The target was a tetratricopeptide repeat protein.

Target sequence: MNIDAFRQMVAKNPKGFLGRYGLGNKILQENGSVEEAVEHLTVATQLDPTHVASHLALGRALIQLGRHADAKPVLTAGIDAVLSGRSNGGKDLVPDMQELLRSLG

Starting nanobody, numbered sequentially along the chain: EVQLLESGGGEVQPGGSLRLSCAASGFTLRYYSMSWYRQAPGKQREWVSTIRVHGSTKYAESVKGRFTISRDNAKNTLYLQMSSLRAEDTAVYYCARNPNVVGVPTPDDADVWGQGTLVTVKP

Folding the sequences together gives this model.
Amino acid sequence: MNIDAFRQMVAKNPKGFLGRYGLGNKILQENGSVEEAVEHLTVATQLDPTHVASHLALGRALIQLGRHADAKPVLTAGIDAVLSGRSNGGKDLVPDMQELLRSLG
Amino acid sequence: EVQLLESGGGEVQPGGSLRLSCAASGFTLRYYSMSWYRQAPGKQREWVSTIRVHGSTKYAESVKGRFTISRDNAKNTLYLQMSSLRAEDTAVYYCARNPNVVGVPTPDDADVWGQGTLVTVKP
């Protein structure tokens, strides 16, 4: 599915998790606007606070923008979702998210 | 723009060694899982090795003990050290970025690819 298809999906259902997460990720994959990707991924993490991969994607995008102070709570929330047992999956991503947090000081 | 550029391929005798390099630009390599894949003539592209953000490495069984993946974060460069090369290692080798690797990666797990570098192990 391309960016245009995801944009139509979001336009039809702005509160749909799959549309927001898919669009944010696709923008990053195709080297689009990182700022726009952050907007969609932020909505995705709000719609599903227990989805670990979207927290990693958002944290990484925020780091790319130099927004380290914003990235830290996002990465922490994704890790906490795994460690508290609230997530359905994503435990294999925790070591990477922890390393990203460590690199931010 | 995001780019991966492989180098270091060439011809080598059986039992020989080569080191492949993959220079990354447009992103910080250490923040992503990075992989090598290869494609022999007439075959599907197959996974070779991955290094994850936190530093752990995995290898395809066919190359385990002979190939070593590494990175130099200061140079933003991924490496594949190949030793004890065999005729079946002849392939185009591709560097790839994998944003969310949780198991054995497939080609569909990569979101950025290099152009590839040819490795030929003489018969």

Every structure and outcome described here was predicted by a model, and none was measured in an experiment.

## Candidate 1: Asp111Thr

With Asp111Thr present, the binder's hold on the target was predicted to loosen sharply. Asp111, in CDR3, had rested against target Gln29, whereas the threonine variant could not be placed on the target with confidence. Threonine is neutral and branches close to the backbone, and that shape may have suited the site poorly. The starting design remained the running best.

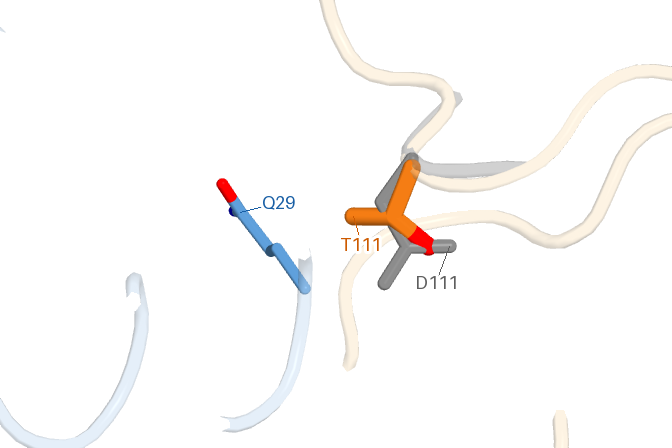
Asp111Thr overlaid on the earlier design's pose beside target Gln29, with the old side chain in gray, the new one in orange and target residues in blue. Dashes in these pictures mark polar contacts in a single prediction; the text follows the consensus of the predictions, so the two can differ.

## Candidate 2: Ser33Asn

Given Ser33Asn, the variant was expected to fall far short of the running best in binding the target. Ser33, in CDR1, had only grazed target Asp96, yet asparagine left no reliable model of the complex. So light a contact did not explain the loss, although there may have been too little room for a larger side chain. Serine was kept.

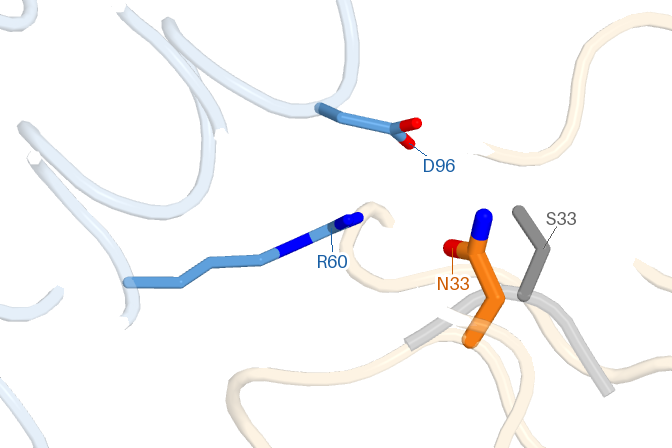
Ser33Asn with target Arg60 and Asp96.

## Candidate 3: Arg52Lys

For Arg52Lys, the predicted verdict was an impaired binder. Arg52, in CDR2, had formed a salt bridge with target Asp96 and a hydrogen bond to the backbone of target Asp92. With lysine, the binding geometry became uncertain. Since both residues are positive, the site probably depended on the reach and branched hydrogen bonding of the guanidinium group. Arginine stayed.

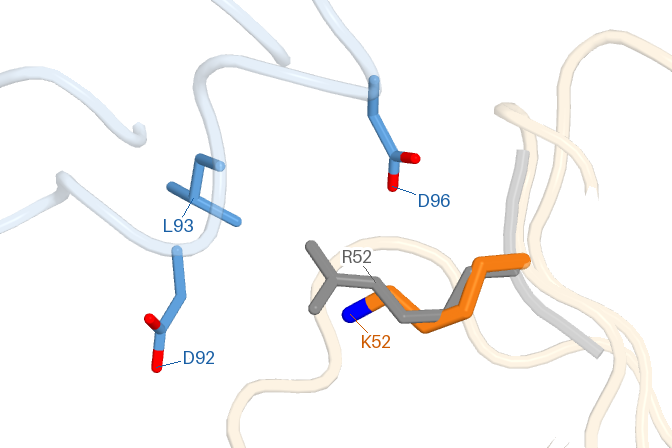
Arg52Lys with target Asp92, Leu93 and Asp96.

## Candidate 4: Tyr31Asn

Once Tyr31Asn was introduced, the modelled grip on the target weakened greatly. Tyr31, in CDR1, had lain against target Ile63 and Leu100 while its backbone hydrogen bonded to target Arg60. The variant had no dependable placement. A small polar amide was presumably a poor cover for those hydrophobic side chains, and the substitution was dropped.

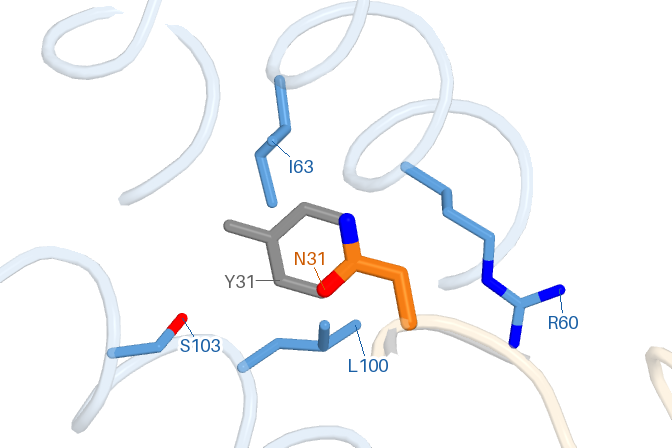
Tyr31Asn overlaid on the earlier pose, with target Arg60, Ile63, Leu100 and Ser103.

## Candidate 5: Pro99Gly

Given Pro99Gly, the variant was expected to bind about as well as the running best. The backbone of Pro99, in CDR3, had hydrogen bonded to target Arg60, which glycine merely brushed. This suggested that neither that bond nor the rigid proline ring was essential. With no gain from the substitution, the running best was unchanged.

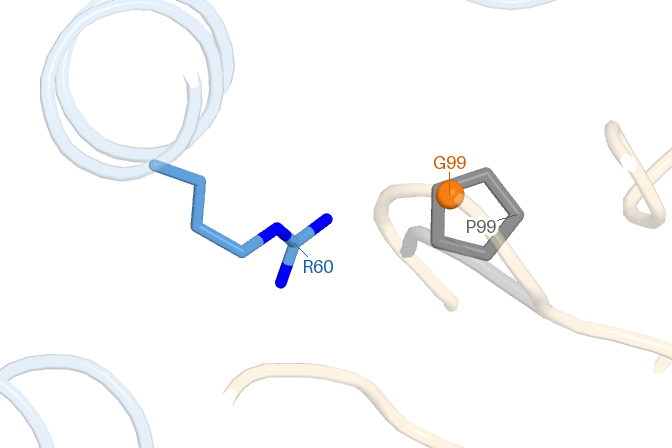
Pro99Gly with target Arg60.

## Candidate 6: Tyr31Ile

For Tyr31Ile, the computed verdict was an improved binder. Isoleucine preserved the backbone hydrogen bond to target Arg60 and the contacts with Ile63 and Leu100, and it also packed against Arg60. Nearby in CDR1, the backbone of Thr28 gained a hydrogen bond to target Gln64, and Arg30 gained one to target Ser103. A compact aliphatic side chain may have let the loop settle more closely against the helices. This candidate became the running best.

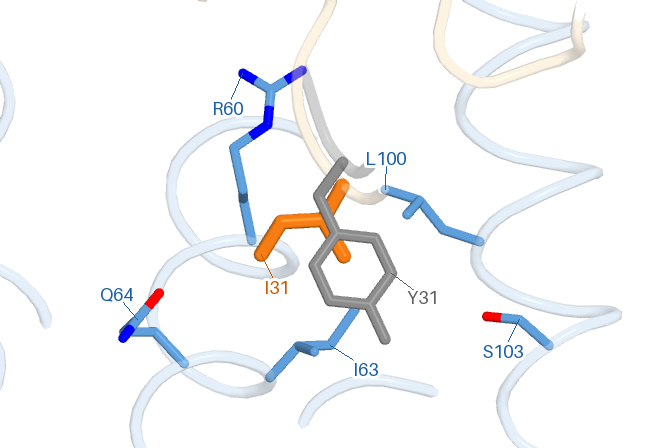
Tyr31Ile with target Arg60, Ile63, Gln64, Leu100 and Ser103.

## Candidate 7: Val53Glu

With Val53Glu in place, the binder's hold was predicted to slacken severely. Val53, in CDR2, had nestled against target Asp96, Glu99 and Leu100, and the glutamate variant could not be positioned reliably. The likely cause was a negative charge brought beside two acidic residues, together with the loss of a nonpolar partner for the leucine. Valine was retained.

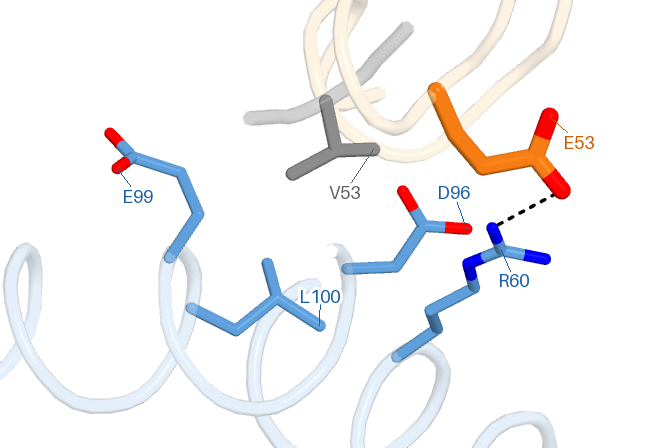
Val53Glu with target Arg60, Asp96, Glu99 and Leu100.

## Candidate 8: Ile31Arg

Given Ile31Arg, the variant was expected to bind far less well than the running best. Ile31 had fitted against target Arg60, Ile63 and Leu100, but arginine yielded no trustworthy arrangement of the two proteins. Its long, charged side chain probably matched the hydrophobic patch badly and may also have been repelled by target Arg60. Isoleucine stayed.

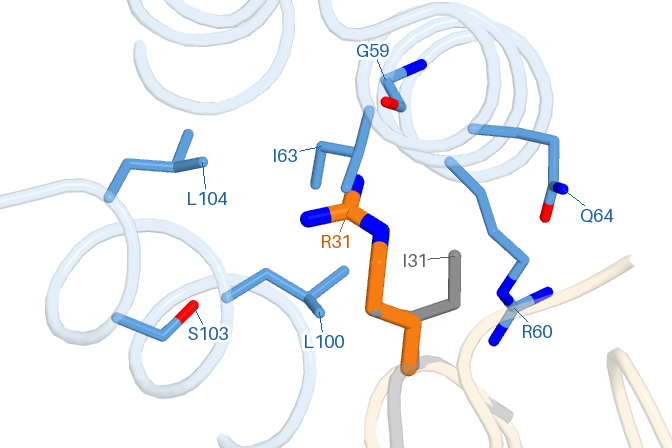
Ile31Arg overlaid on the earlier pose, with target residues including Arg60, Ile63, Gln64 and Leu100.

## Candidate 9: Arg30His

For Arg30His, the predicted verdict was a roughly equivalent binder. Arg30, in CDR1, had hydrogen bonded to target Ser103, while histidine found no lasting partner. Elsewhere, binder His54 gained a contact with target Glu99. The bond to Ser103 appeared to be worth little, as is common when water can replace a polar partner. The substitution was not carried forward.

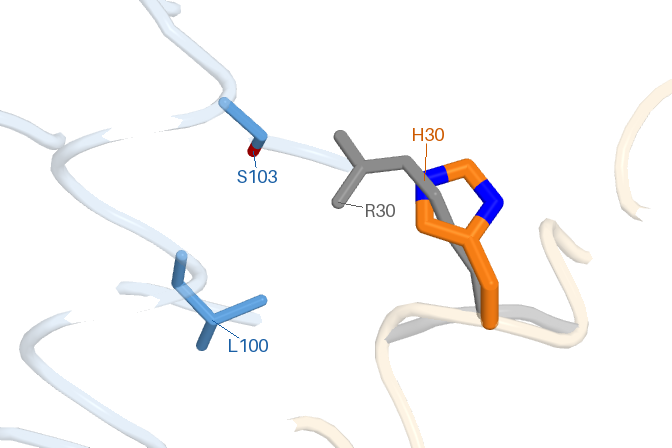
Arg30His with target Leu100 and Ser103.

## Candidate 10: Asp111Asn

With Asp111Asn present, the binder's hold on the target was predicted to tighten. Aspartate had simply leaned on target Gln29. Asparagine kept that contact, hydrogen bonded to the backbones of target Leu28 and Gln29, and used its own backbone to bond to target Asn31. An amide can donate hydrogen bonds to backbone carbonyls, which a carboxylate of similar shape cannot.

That gain apparently outweighed the loss of binder Val2's contact with target Asn31 and of binder Thr28's bond to target Gln64. Asp111Asn joined Tyr31Ile in the running best.

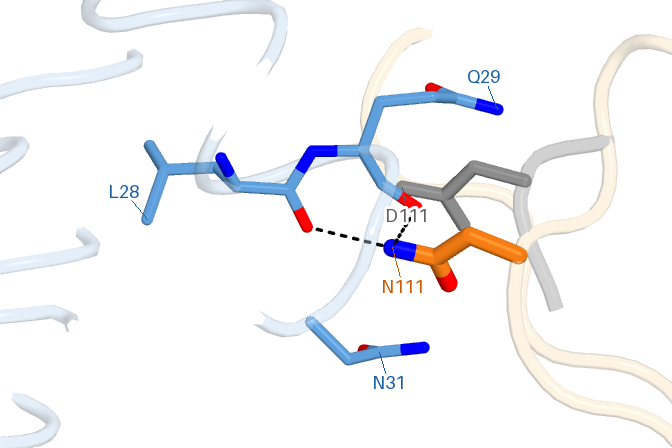
Asp111Asn with target Leu28, Gln29 and Asn31.

## Candidate 11: Asn100Lys

Given Asn100Lys, the variant was expected to fall short of the running best. Asn100, in CDR3, had only skimmed target Asn25 and Arg60, and lysine made similarly faint contact with target Tyr21, Ala53 and Arg60. The backbone of binder Asp108 gained a hydrogen bond to target Gln29. These contacts did not account for the decline, though a positive charge near Arg60 may have been unfavorable. Asparagine was kept.

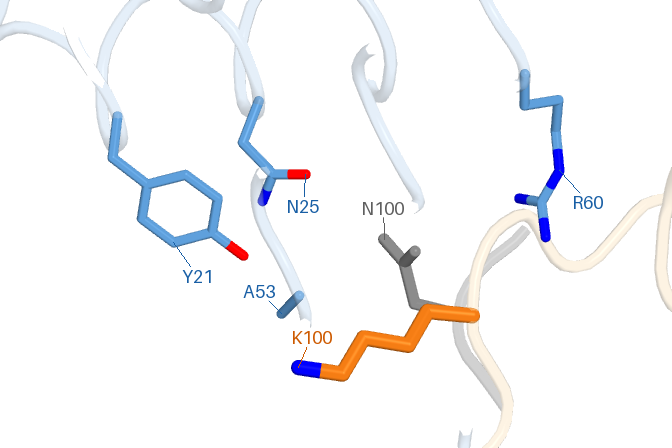
Asn100Lys with target Tyr21, Asn25, Ala53 and Arg60.

## Candidate 12: Pro99Leu

For Pro99Leu, the modelled verdict was a stronger binder. Leucine gave up proline's backbone hydrogen bond to target Arg60 and packed against target Leu28 and Gln29. Binder Val102 picked up contact with target Leu93, while binder Asn111 exchanged its bond to the backbone of target Gln29 for one to target Asn31.

Because glycine at position 99 had made little difference, the benefit probably came from the new nonpolar packing more than from removing proline. Pro99Leu was added to the running best.

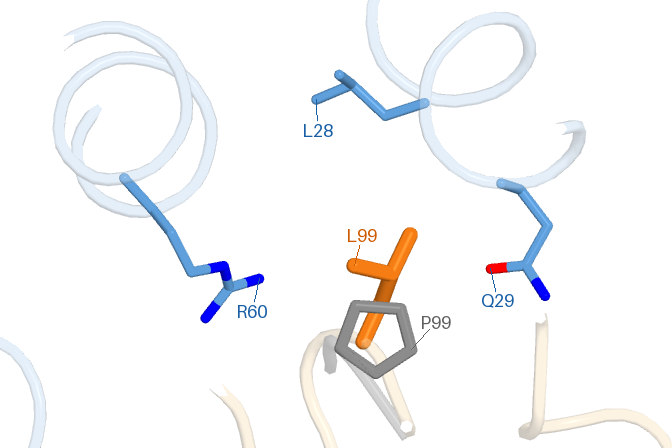
Pro99Leu with target Leu28, Gln29 and Arg60.

## Candidate 13: Asn111Asp

When Asn111Asp restored the starting residue, the predicted hold on the target loosened greatly. Aspartate still touched target Gln29 but lacked asparagine's hydrogen bonds to target Leu28 and Asn31. Binder Leu99 also lost its packing against target Leu28, and binder Asn100 lost a hydrogen bond to target Arg60, although binder Val2 again met target Asn31. The amide therefore seemed to help seat other parts of CDR3. Asn111 was retained.

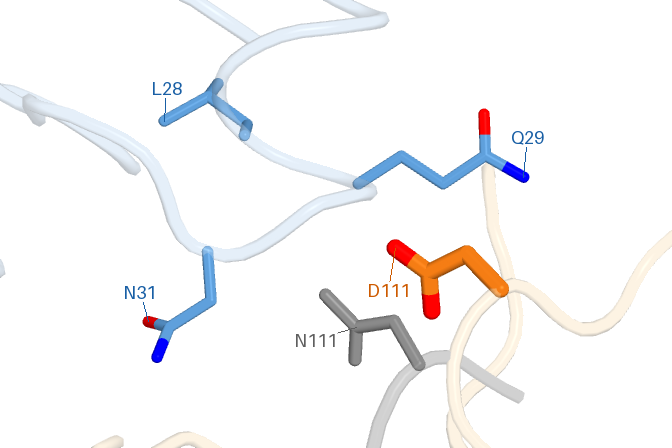
Asn111Asp with target Leu28, Gln29 and Asn31.

## Candidate 14: His54Leu

Given His54Leu, the variant was expected to trail the running best by a wide margin. His54, in CDR2, had lain against target Pro95 and Asp96, hydrogen bonding to Asp96 through both its backbone and its side chain. With leucine, the model settled on no convincing complex. A purely nonpolar side chain could not replace the ring's bond to the carboxylate, which plausibly explained the loss. Histidine stayed.

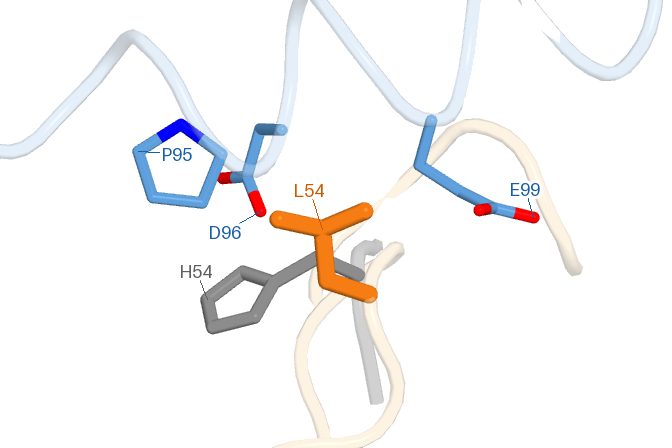
His54Leu overlaid on the earlier pose, with target Pro95, Asp96 and Glu99.

## Candidate 15: Ile31Phe

For Ile31Phe, the computed verdict was an impaired binder. Phenylalanine still reached target Ile63 and Leu100 but lost isoleucine's packing against Arg60 and Gln64. A new backbone hydrogen bond from binder Asp108 to target Gln29 did not compensate. Both aromatic residues had now fared worse than isoleucine, suggesting that shape mattered here as well as hydrophobicity. The running best kept Ile31.

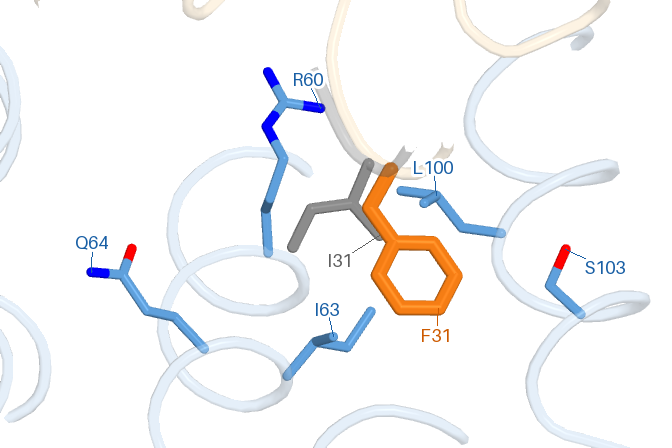
Ile31Phe with target Arg60, Ile63, Gln64, Leu100 and Ser103.

## Candidate 16: Tyr32Asn

With Tyr32Asn present, the binder's grip was predicted to weaken. Tyr32, in CDR1, had packed against target Arg60 and hydrogen bonded to target Gln64, whereas asparagine scarcely reached Arg60. Binder Leu99 and Val102 lost contact with target Leu28 and Leu93, respectively. Binder Thr28 regained its bond to target Gln64, and Asn111 traded a bond to target Asn31 for one to the Gln29 backbone. Asparagine was probably too short to stand in for the ring and its hydroxyl, and tyrosine was retained.

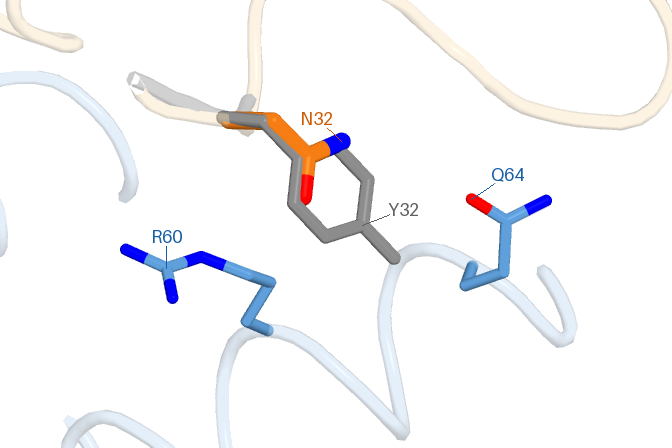
Tyr32Asn with target Arg60 and Gln64.

## Candidate 17: Val53Thr

Given Val53Thr, the variant was expected to bind less well than the running best. Threonine, close to valine in shape, touched the same target residues, Asp96, Glu99 and Leu100, so the local contacts offered no explanation. Replacing a methyl group with a hydroxyl may have made burial more costly.

Farther away, binder Asn111 lost its bonds to target Asn31 and binder Val102 parted from target Leu93, while the backbones of binder Ile31 and Asp108 gained bonds to target Arg60 and Gln29, respectively. Valine stayed.

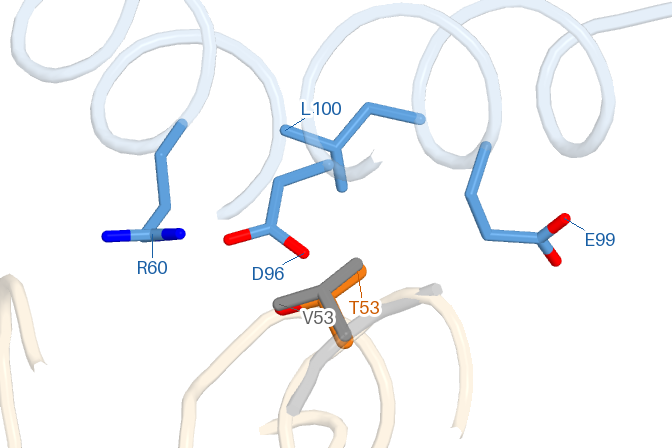
Val53Thr with target Arg60, Asp96, Glu99 and Leu100.

## Candidate 18: Arg30Gly

For Arg30Gly, the predicted verdict was a binder of about equal strength. Glycine lost the hydrogen bond to target Ser103 and made no persistent contact, and binder Val102 no longer packed against target Leu93. Together with the histidine result, this implied that the side chain at position 30 contributed little. The running best was unchanged.

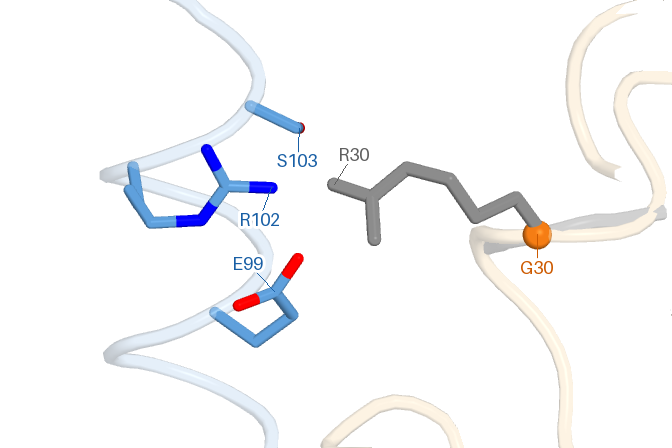
Arg30Gly with target Glu99, Arg102 and Ser103.

## What the predictions favored

The best design overall carried Tyr31Ile, Pro99Leu and Asp111Asn, and was predicted to bind far better than the starting nanobody.

Final sequence: EVQLLESGGGEVQPGGSLRLSCAASGFTLRIYSMSWYRQAPGKQREWVSTIRVHGSTKYAESVKGRFTISRDNAKNTLYLQMSSLRAEDTAVYYCARNLNVVGVPTPDDANVWGQGTLVTVKP

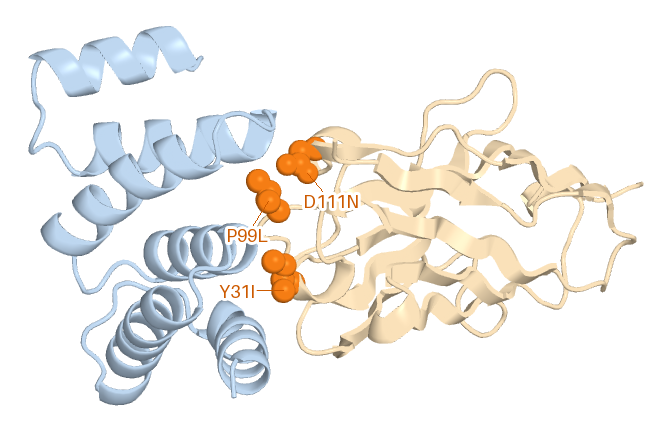
The final complex, with the target in pale blue, the binder in pale orange and the side chains that differ from the start as orange spheres.

In CDR1, the predictions favored a compact, branched hydrophobic residue at position 31, where isoleucine fitted among target Arg60, Ile63, Gln64 and Leu100. Aromatic rings did less well there, and asparagine and arginine did very poorly. Tyrosine at 32 and serine at 33 were each preferred to asparagine, whereas position 30 tolerated both histidine and glycine.

In CDR2, they favored hydrogen bond donors around target Asp96, supplied by Arg52 and His54, with a small nonpolar valine between them. The substitutions to avoid were lysine at 52, leucine at 54, and threonine or especially glutamate at 53.

In CDR3, they favored leucine at 99 to pack against target Leu28 and Gln29, and asparagine over lysine at 100, near target Arg60. At 111, removing the negative charge was apparently insufficient, since threonine fared far worse than aspartate. The preferred residue was asparagine, with a neutral amide placed to hydrogen bond to the target's Leu28 backbone and to Asn31.